# Reshaping a nanobody against a HicB family antitoxin

The surface this nanobody covered was mostly helix, with nonpolar and acidic side chains lying close together, flanked by a strand and a loop. It belongs to a type II toxin-antitoxin system HicB family antitoxin from Mycobacteriales. All structures and effects on binding described here came from prediction, not from laboratory measurement.

Target sequence: MTTQLTATATRSEGWWAVSVPEVDGLFTQARSLDEIPAMVRDALTLFPEYGIDPADTEISVEMVASTE

Starting nanobody: QVQLVESGGRLVQTGGSLRLSCAASGDTFSLYVMGWFRQAPGKEREFVAAIARSGFATYYADSVAGRFTISRDNAKNTVALQMNSLKPEDTAIYYCAARSARSRSPEYDYWGQGTQVTVSS

Modelled complex:
Amino acid sequence: MTTQLTATATRSEGWWAVSVPEVDGLFTQARSLDEIPAMVRDALTLFPEYGIDPADTEISVEMVASTE
Amino acid sequence: QVQLVESGGRLVQTGGSLRLSCAASGDTFSLYVMGWFRQAPGKEREFVAAIARSGFATYYADSVAGRFTISRDNAKNTVALQMNSLKPEDTAIYYCAARSARSRSPEYDYWGQGTQVTVSS
Repeated sequence: MTTQLTATATRSEGWWAVSVPEVDGLFTQARSLDEIPAMVRDALTLFPEYGIDPADTEISVEMVASTE
Repeated sequence: QVQLVESGGRLVQTGGSLRLSCAASGDTFSLYVMGWFRQAPGKEREFVAAIARSGFATYYADSVAGRFTISRDNAKNTVALQMNSLKPEDTAIYYCAARSARSRSPEYDYWGQGTQVTVSS
């Protein structure tokens, strides 16, 4: 069972700020886009109530413009 | 088995700051989600904060967000809670807790004995 998730990445002062719309409250960060899937899977462990196995996820990274 | 020992609880004035520490032993610390909970007399234990294995993802109860900061040091097997802008409502016994990051249950499996924080008006 593979869960599809979207990692929304915003560039911020030398880091990528990452959120996942499908999981309320999931925020993390990464030094590079390549790290984002691993950082999301790490953060998912804070939200076991969503029933998502971090090892069984497909994570699509979407870059968005920085706010203002 | 994981053993957790909290320290740093004491009496502080309203508006003050305090840093709690929790030392872990017995198992590989970096495999665990770590959390802080608190219990005031006559009340149910409540969630305060949690931190994922990497130390980069955190989550806070609304009542402490912006005032408390959870952190961890996987090399030293410690987790800390920095508490700023303390209020009398923060008075409680604070517990360190651990849950396997692979667990699908929200329940924490290992608990410390607690450290008392008292915030005077």

Numbering runs sequentially along each chain, with no antibody scheme, and every substitution is in the binder. At the start, CDR2 lay across target Q29, M39, D42, A43, L46 and F47. CDR1 touched target T45, and CDR3 reached target T45, P48 and D53. Each round was built on the working design, the best so far, and compared with it.

## Round 1: A52->L and P106->L

Binding after A52->L and P106->L was predicted to be far worse than that of the starting design. A52 in CDR2 had rested against target D42 and L46, while P106 in CDR3 only grazed target P48. The variant could not be placed reliably. Leucine may have crowded the helix at 52, but the pair left the cause open.

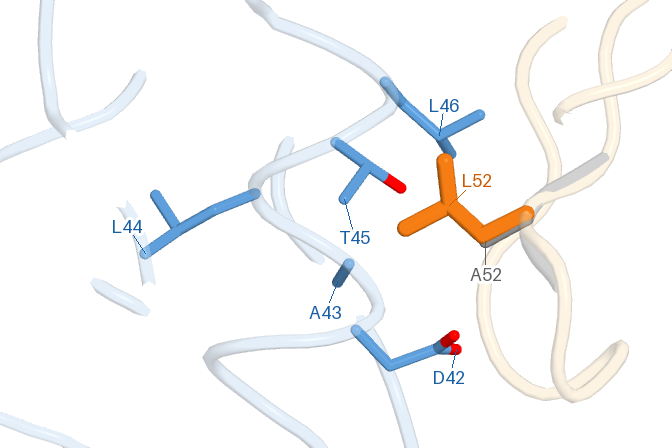
A52->L laid onto the earlier design's pose near target D42, A43 and L46, with the old side chain gray, the new one orange and target residues blue. Only one of the repeated predictions is pictured each time, with dashes for its possible hydrogen bonds; the description keeps to bonds found in a majority of the models.

## Round 2: Y59->R and P106->V

Y59->R with P106->V was a predicted gain for binding. Y59 in CDR2 had leaned on target F47. Arginine kept that contact, packed on target L46, hydrogen-bonded to its backbone and formed a salt bridge with target E49. Its long stem and charged tip suited a nonpolar patch with an acidic edge. V106 also settled against target P48 and E49, so either change could have helped. Both entered the working design.

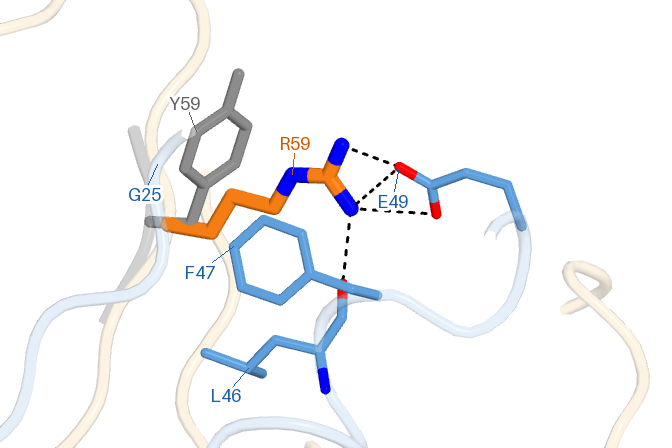
Y59->R beside target L46, F47 and E49.

## Round 3: S54->F

As far as predicted binding went, S54->F was beneficial. This CDR2 serine had hydrogen-bonded to target D42 through both backbone and side chain. Phenylalanine kept the backbone bond and packed against target M39 and D42. Covering the methionine was apparently worth more than an easily hydrated hydroxyl bond. F54 was carried forward.

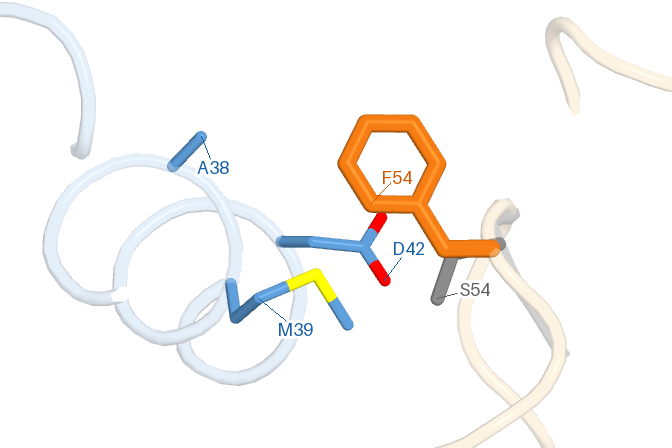
S54->F beside target A38, M39 and D42.

## Round 4: R53->H

Predicted binding after R53->H was weaker than that of the working design. Both residues made the same backbone hydrogen bond from CDR2 to target D42, so the contacts did not explain the loss. Arginine's positive charge may have suited this acidic neighborhood better.

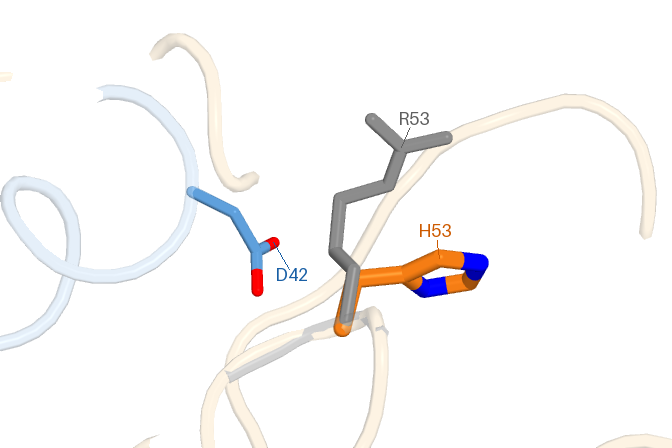
R53->H near target D42.

## Round 5: A52->M and V106->T

A52->M with V106->T was a large predicted loss for binding. No dependable pose emerged to show what became of A52's packing on target D42 and L46, or V106's on target P48 and E49. Threonine is about the size of valine, making extra bulk at 52 the likelier culprit.

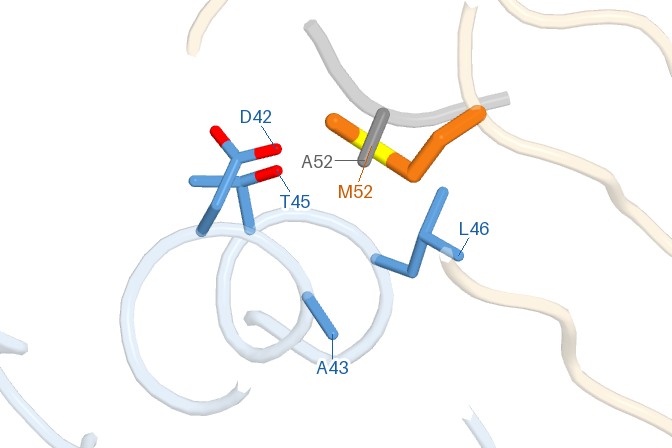
A52->M with target D42, A43, T45 and L46.

## Round 6: F54->S, A101->S and V106->P

For modelled binding, F54->S, A101->S and V106->P together were detrimental. S54 regained its side-chain hydrogen bond to target D42 but gave up the packing on target M39, and P106 again only brushed target P48. In CDR3, S101 lay against target T45 as alanine had. The lost packing probably mattered most.

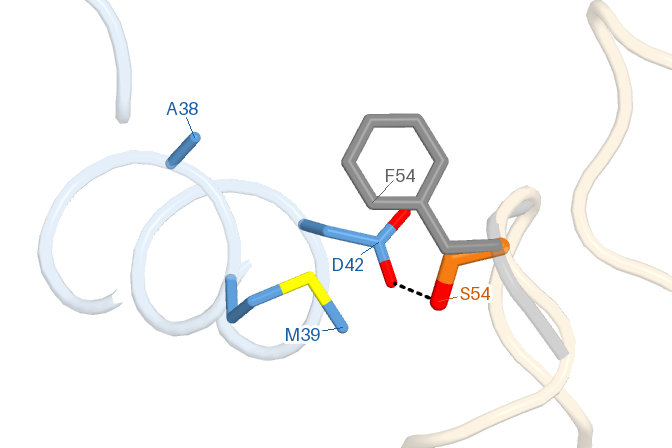
F54->S beside target A38, M39 and D42.

## Round 7: A57->V and R59->N

Binding after A57->V and R59->N was computed to be far poorer than that of the working design, and the pose became uncertain. A57 in CDR2 had sat against target A43, perhaps too closely to admit a branched side chain. Asparagine, short and neutral, could not replace the salt bridge from R59 to target E49. Either might have contributed.

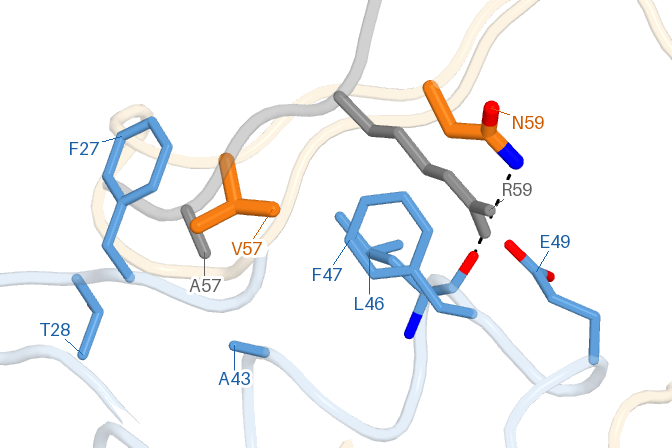
A57->V and R59->N with target A43, L46, F47 and E49.

## Round 8: R53->Y and R104->G

R53->Y with R104->G was a predicted loss for binding. Y53 preserved the backbone bond to target D42. R104 in CDR3 had packed and formed a salt bridge with target D53 and hydrogen-bonded to the backbone of target G51, whereas glycine merely skimmed target P48. New packing of binder F54 on target A38 did not compensate.

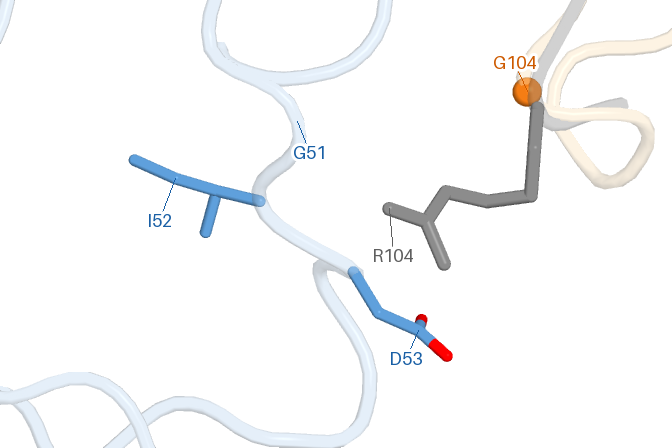
R104->G beside target G51, I52 and D53.

## Round 9: R99->W

As far as predicted binding went, R99->W was strongly detrimental. R99 in CDR3 had hydrogen-bonded to the backbone of target T45 and packed on target P48. Tryptophan found no stable contact, and binder V33 lost its hold on target T45. A new salt bridge from binder R53 to target D42, and packing of binder F54 on target A38, were not enough. A rigid ring evidently could not stand in for arginine's flexible reach.

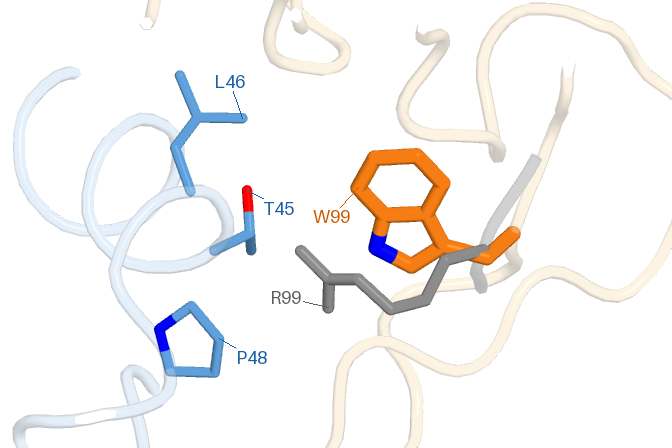
R99->W beside target T45, L46 and P48.

## Round 10: A52->Y

Predicted binding after A52->Y was much worse than that of the working design. With this change alone, the nanobody had no reliable placement. The space against target D42 and L46 seemed to hold a methyl group but not an aromatic ring.

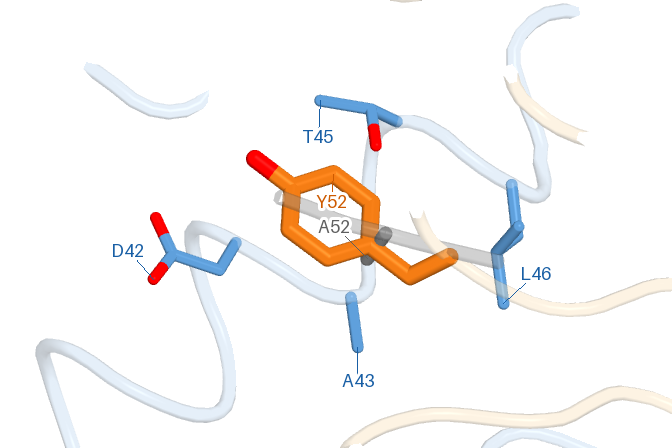
A52->Y with target D42, A43, T45 and L46.

## Round 11: A52->I, F54->L and R99->K

A52->I, F54->L and R99->K amounted to a large predicted loss for binding. They added bulk against target D42 and L46, removed the ring from target M39 and shortened the side chain that bonded to target T45. With no trustworthy pose, their effects could not be separated.

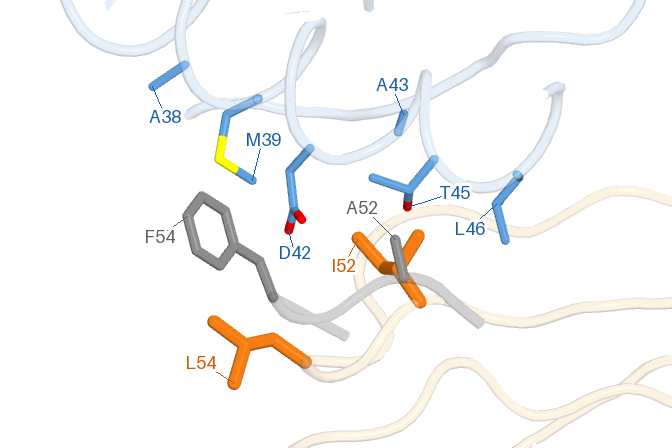
A52->I and F54->L with target M39, D42 and L46.

## Round 12: A52->I

For computed binding, A52->I alone was severely detrimental. Isoleucine still packed on target L46, but no longer on D42. Binder R53 and F54 both lost their backbone bonds to target D42, and F54 came off target M39. The larger side chain appeared to wedge CDR2 away from the helix, which would fit every substitution tried at 52.

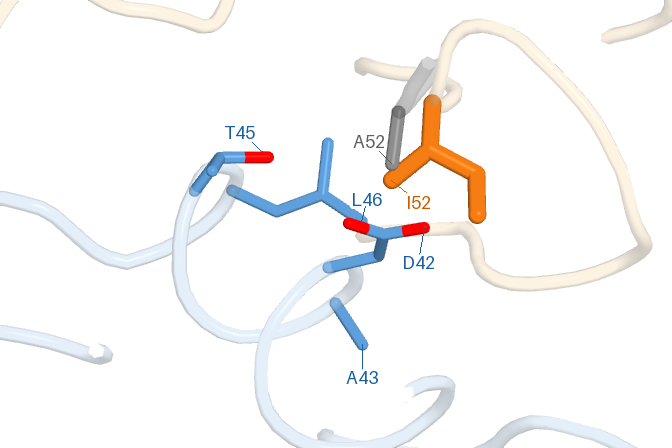
A52->I beside target D42, A43, T45 and L46.

## Round 13: R53->Y and A101->G

Binding after R53->Y and A101->G was predicted to fall below that of the working design. The backbone bond to target D42 again survived, but G101, lacking alanine's methyl group, hardly reached target T45. The missing packing, the missing charge at 53, or both could have been responsible.

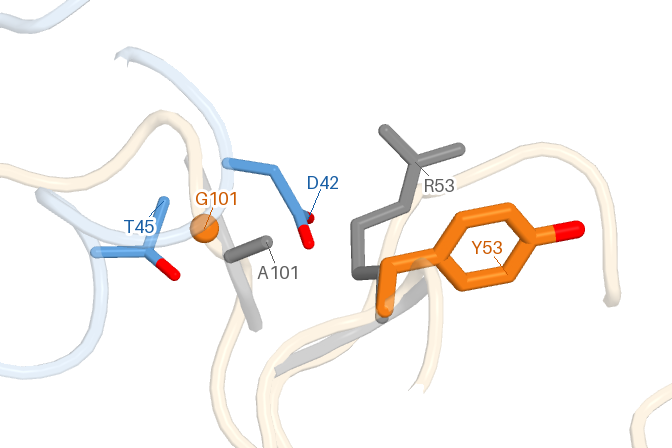
R53->Y and A101->G near target D42 and T45.

## Round 14: R99->T, S105->Y and V106->K

R99->T, S105->Y and V106->K were together a predicted loss for binding. None of these new CDR3 residues held a stable contact. S105 had only grazed target P48, but R99 and V106 had packed on it, and R99 had bonded to target T45. Binder V33 and A101 also left T45. Although binder R53 gained a salt bridge to target D42, this side of the interface seemed to have loosened.

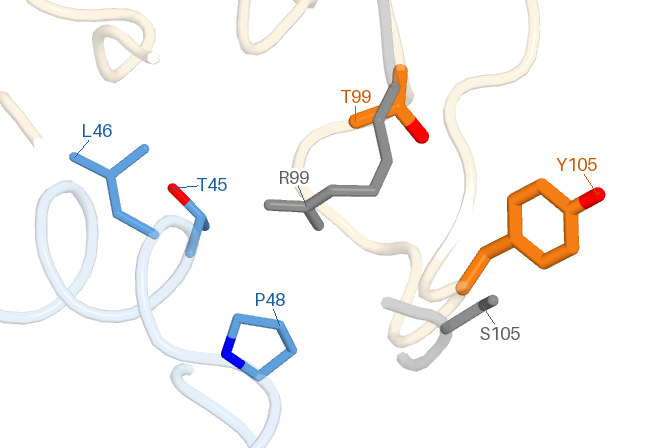
R99->T and S105->Y near target T45, L46 and P48.

## Round 15: T58->S

As far as predicted binding went, T58->S was neutral. Both CDR2 residues made only glancing contact with target L46, so threonine's methyl group probably contributed little. The working design kept T58.

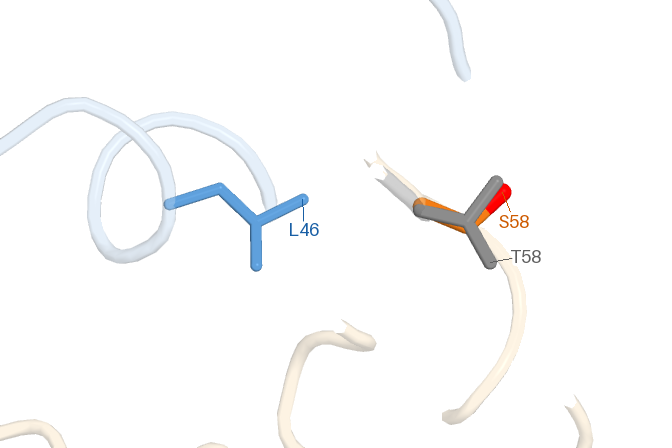
T58->S near target L46.

## Round 16: R59->V and R104->Y

Modelled binding after R59->V and R104->Y was worse than that of the working design. V59 packed on target L46 and F47 but could make neither the hydrogen bond to L46 nor the salt bridge to target E49. Y104 lost arginine's contacts with target G51 and D53 and only brushed target P48. Neither loss was isolated.

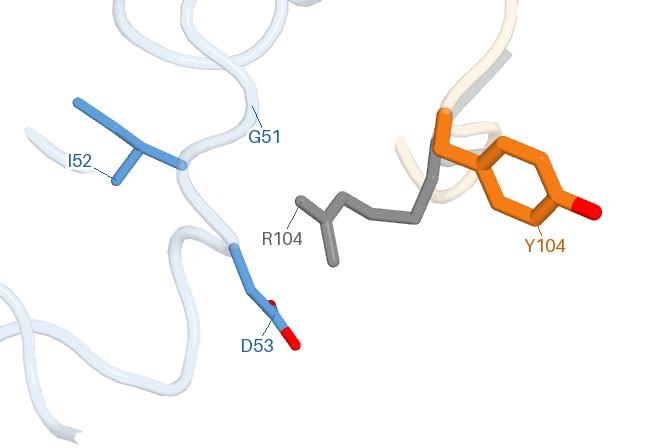
R104->Y beside target G51, I52 and D53.

## Round 17: R59->G

R59->G was a predicted loss for binding. Glycine scarcely touched target L46, and the hydrogen bond to its backbone, the packing on target F47 and the salt bridge to target E49 all disappeared. This showed that the arginine mattered in its own right, though not which interaction counted most.

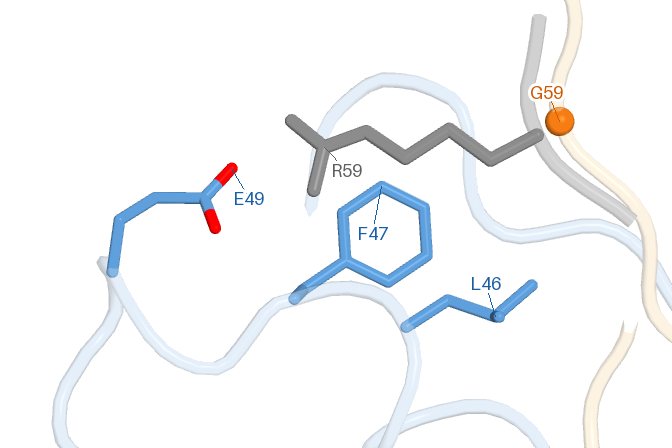
R59->G beside target L46, F47 and E49.

## Round 18: F56->V, R104->L and S105->L

For predicted binding, F56->V, R104->L and S105->L together were beneficial. In CDR2, V56 packed on target Q29 and M39 as the larger phenylalanine had. L104 gave up the bond to target G51 and the salt bridge to target D53, but still packed on D53, unlike glycine or tyrosine earlier. L105, like serine, only grazed target P48. The contacts did not explain the gain, and no single substitution could be credited. All three joined the working design.

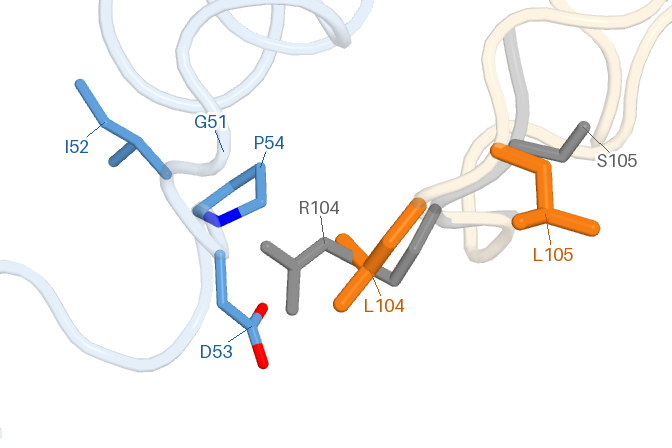
R104->L and S105->L near target G51, I52, D53 and P54.

## Round 19: V33->S, R59->K and L105->M

Binding after V33->S, R59->K and L105->M was predicted to be weaker than that of the working design. In CDR1, S33 traded packing on target T45 for a hydrogen bond. K59 kept the backbone bond to target L46, the contact with F47 and the salt bridge to E49, but no longer packed on L46. M105 stayed marginal at target P48, and binder R53 gained a salt bridge to target D42. Reduced nonpolar packing was a plausible cause.

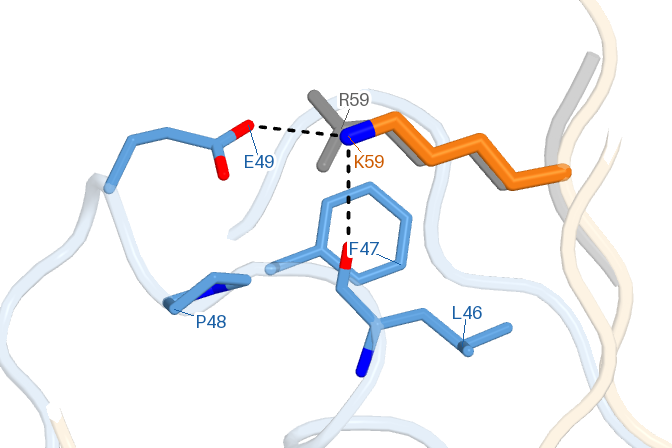
R59->K beside target L46, F47, P48 and E49.

## What this target wants from a binder

The best design came from round 18 and carried S54->F, F56->V, Y59->R, R104->L, S105->L and P106->V. It had a confidently modelled interface and was predicted to bind far better than the starting nanobody.

Final nanobody: QVQLVESGGRLVQTGGSLRLSCAASGDTFSLYVMGWFRQAPGKEREFVAAIARFGVATRYADSVAGRFTISRDNAKNTVALQMNSLKPEDTAIYYCAARSARSLLVEYDYWGQGTQVTVSS

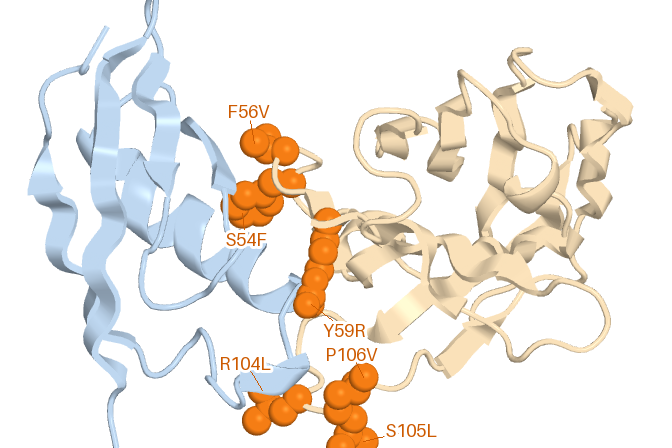
The whole final complex, with the target pale blue, the binder pale orange and side chains that differ from the start as orange spheres.

The predictions favored a CDR2 lying close against the helix, with backbone hydrogen bonds from binder 53 and 54 to target D42. That meant alanine at 52 and, less certainly, at 57. They also favored phenylalanine at 54 over target M39, with valine sufficient at 56.

Arginine was preferred at binder 59, spanning target L46, F47 and E49, and at 99, reaching target T45 and P48. It also fared best at 53, for less clear reasons. Modest nonpolar side chains appeared to suit the rest, though these were changed only in combinations: binder V33 and A101 on target T45, V106 on target P48 and E49, and L104 on target D53.

The changes to avoid, by these predictions, were added bulk at 52, replacement of the arginines at 53, 59 and 99, and exchanging nonpolar packing for a small hydrogen-bonding side chain.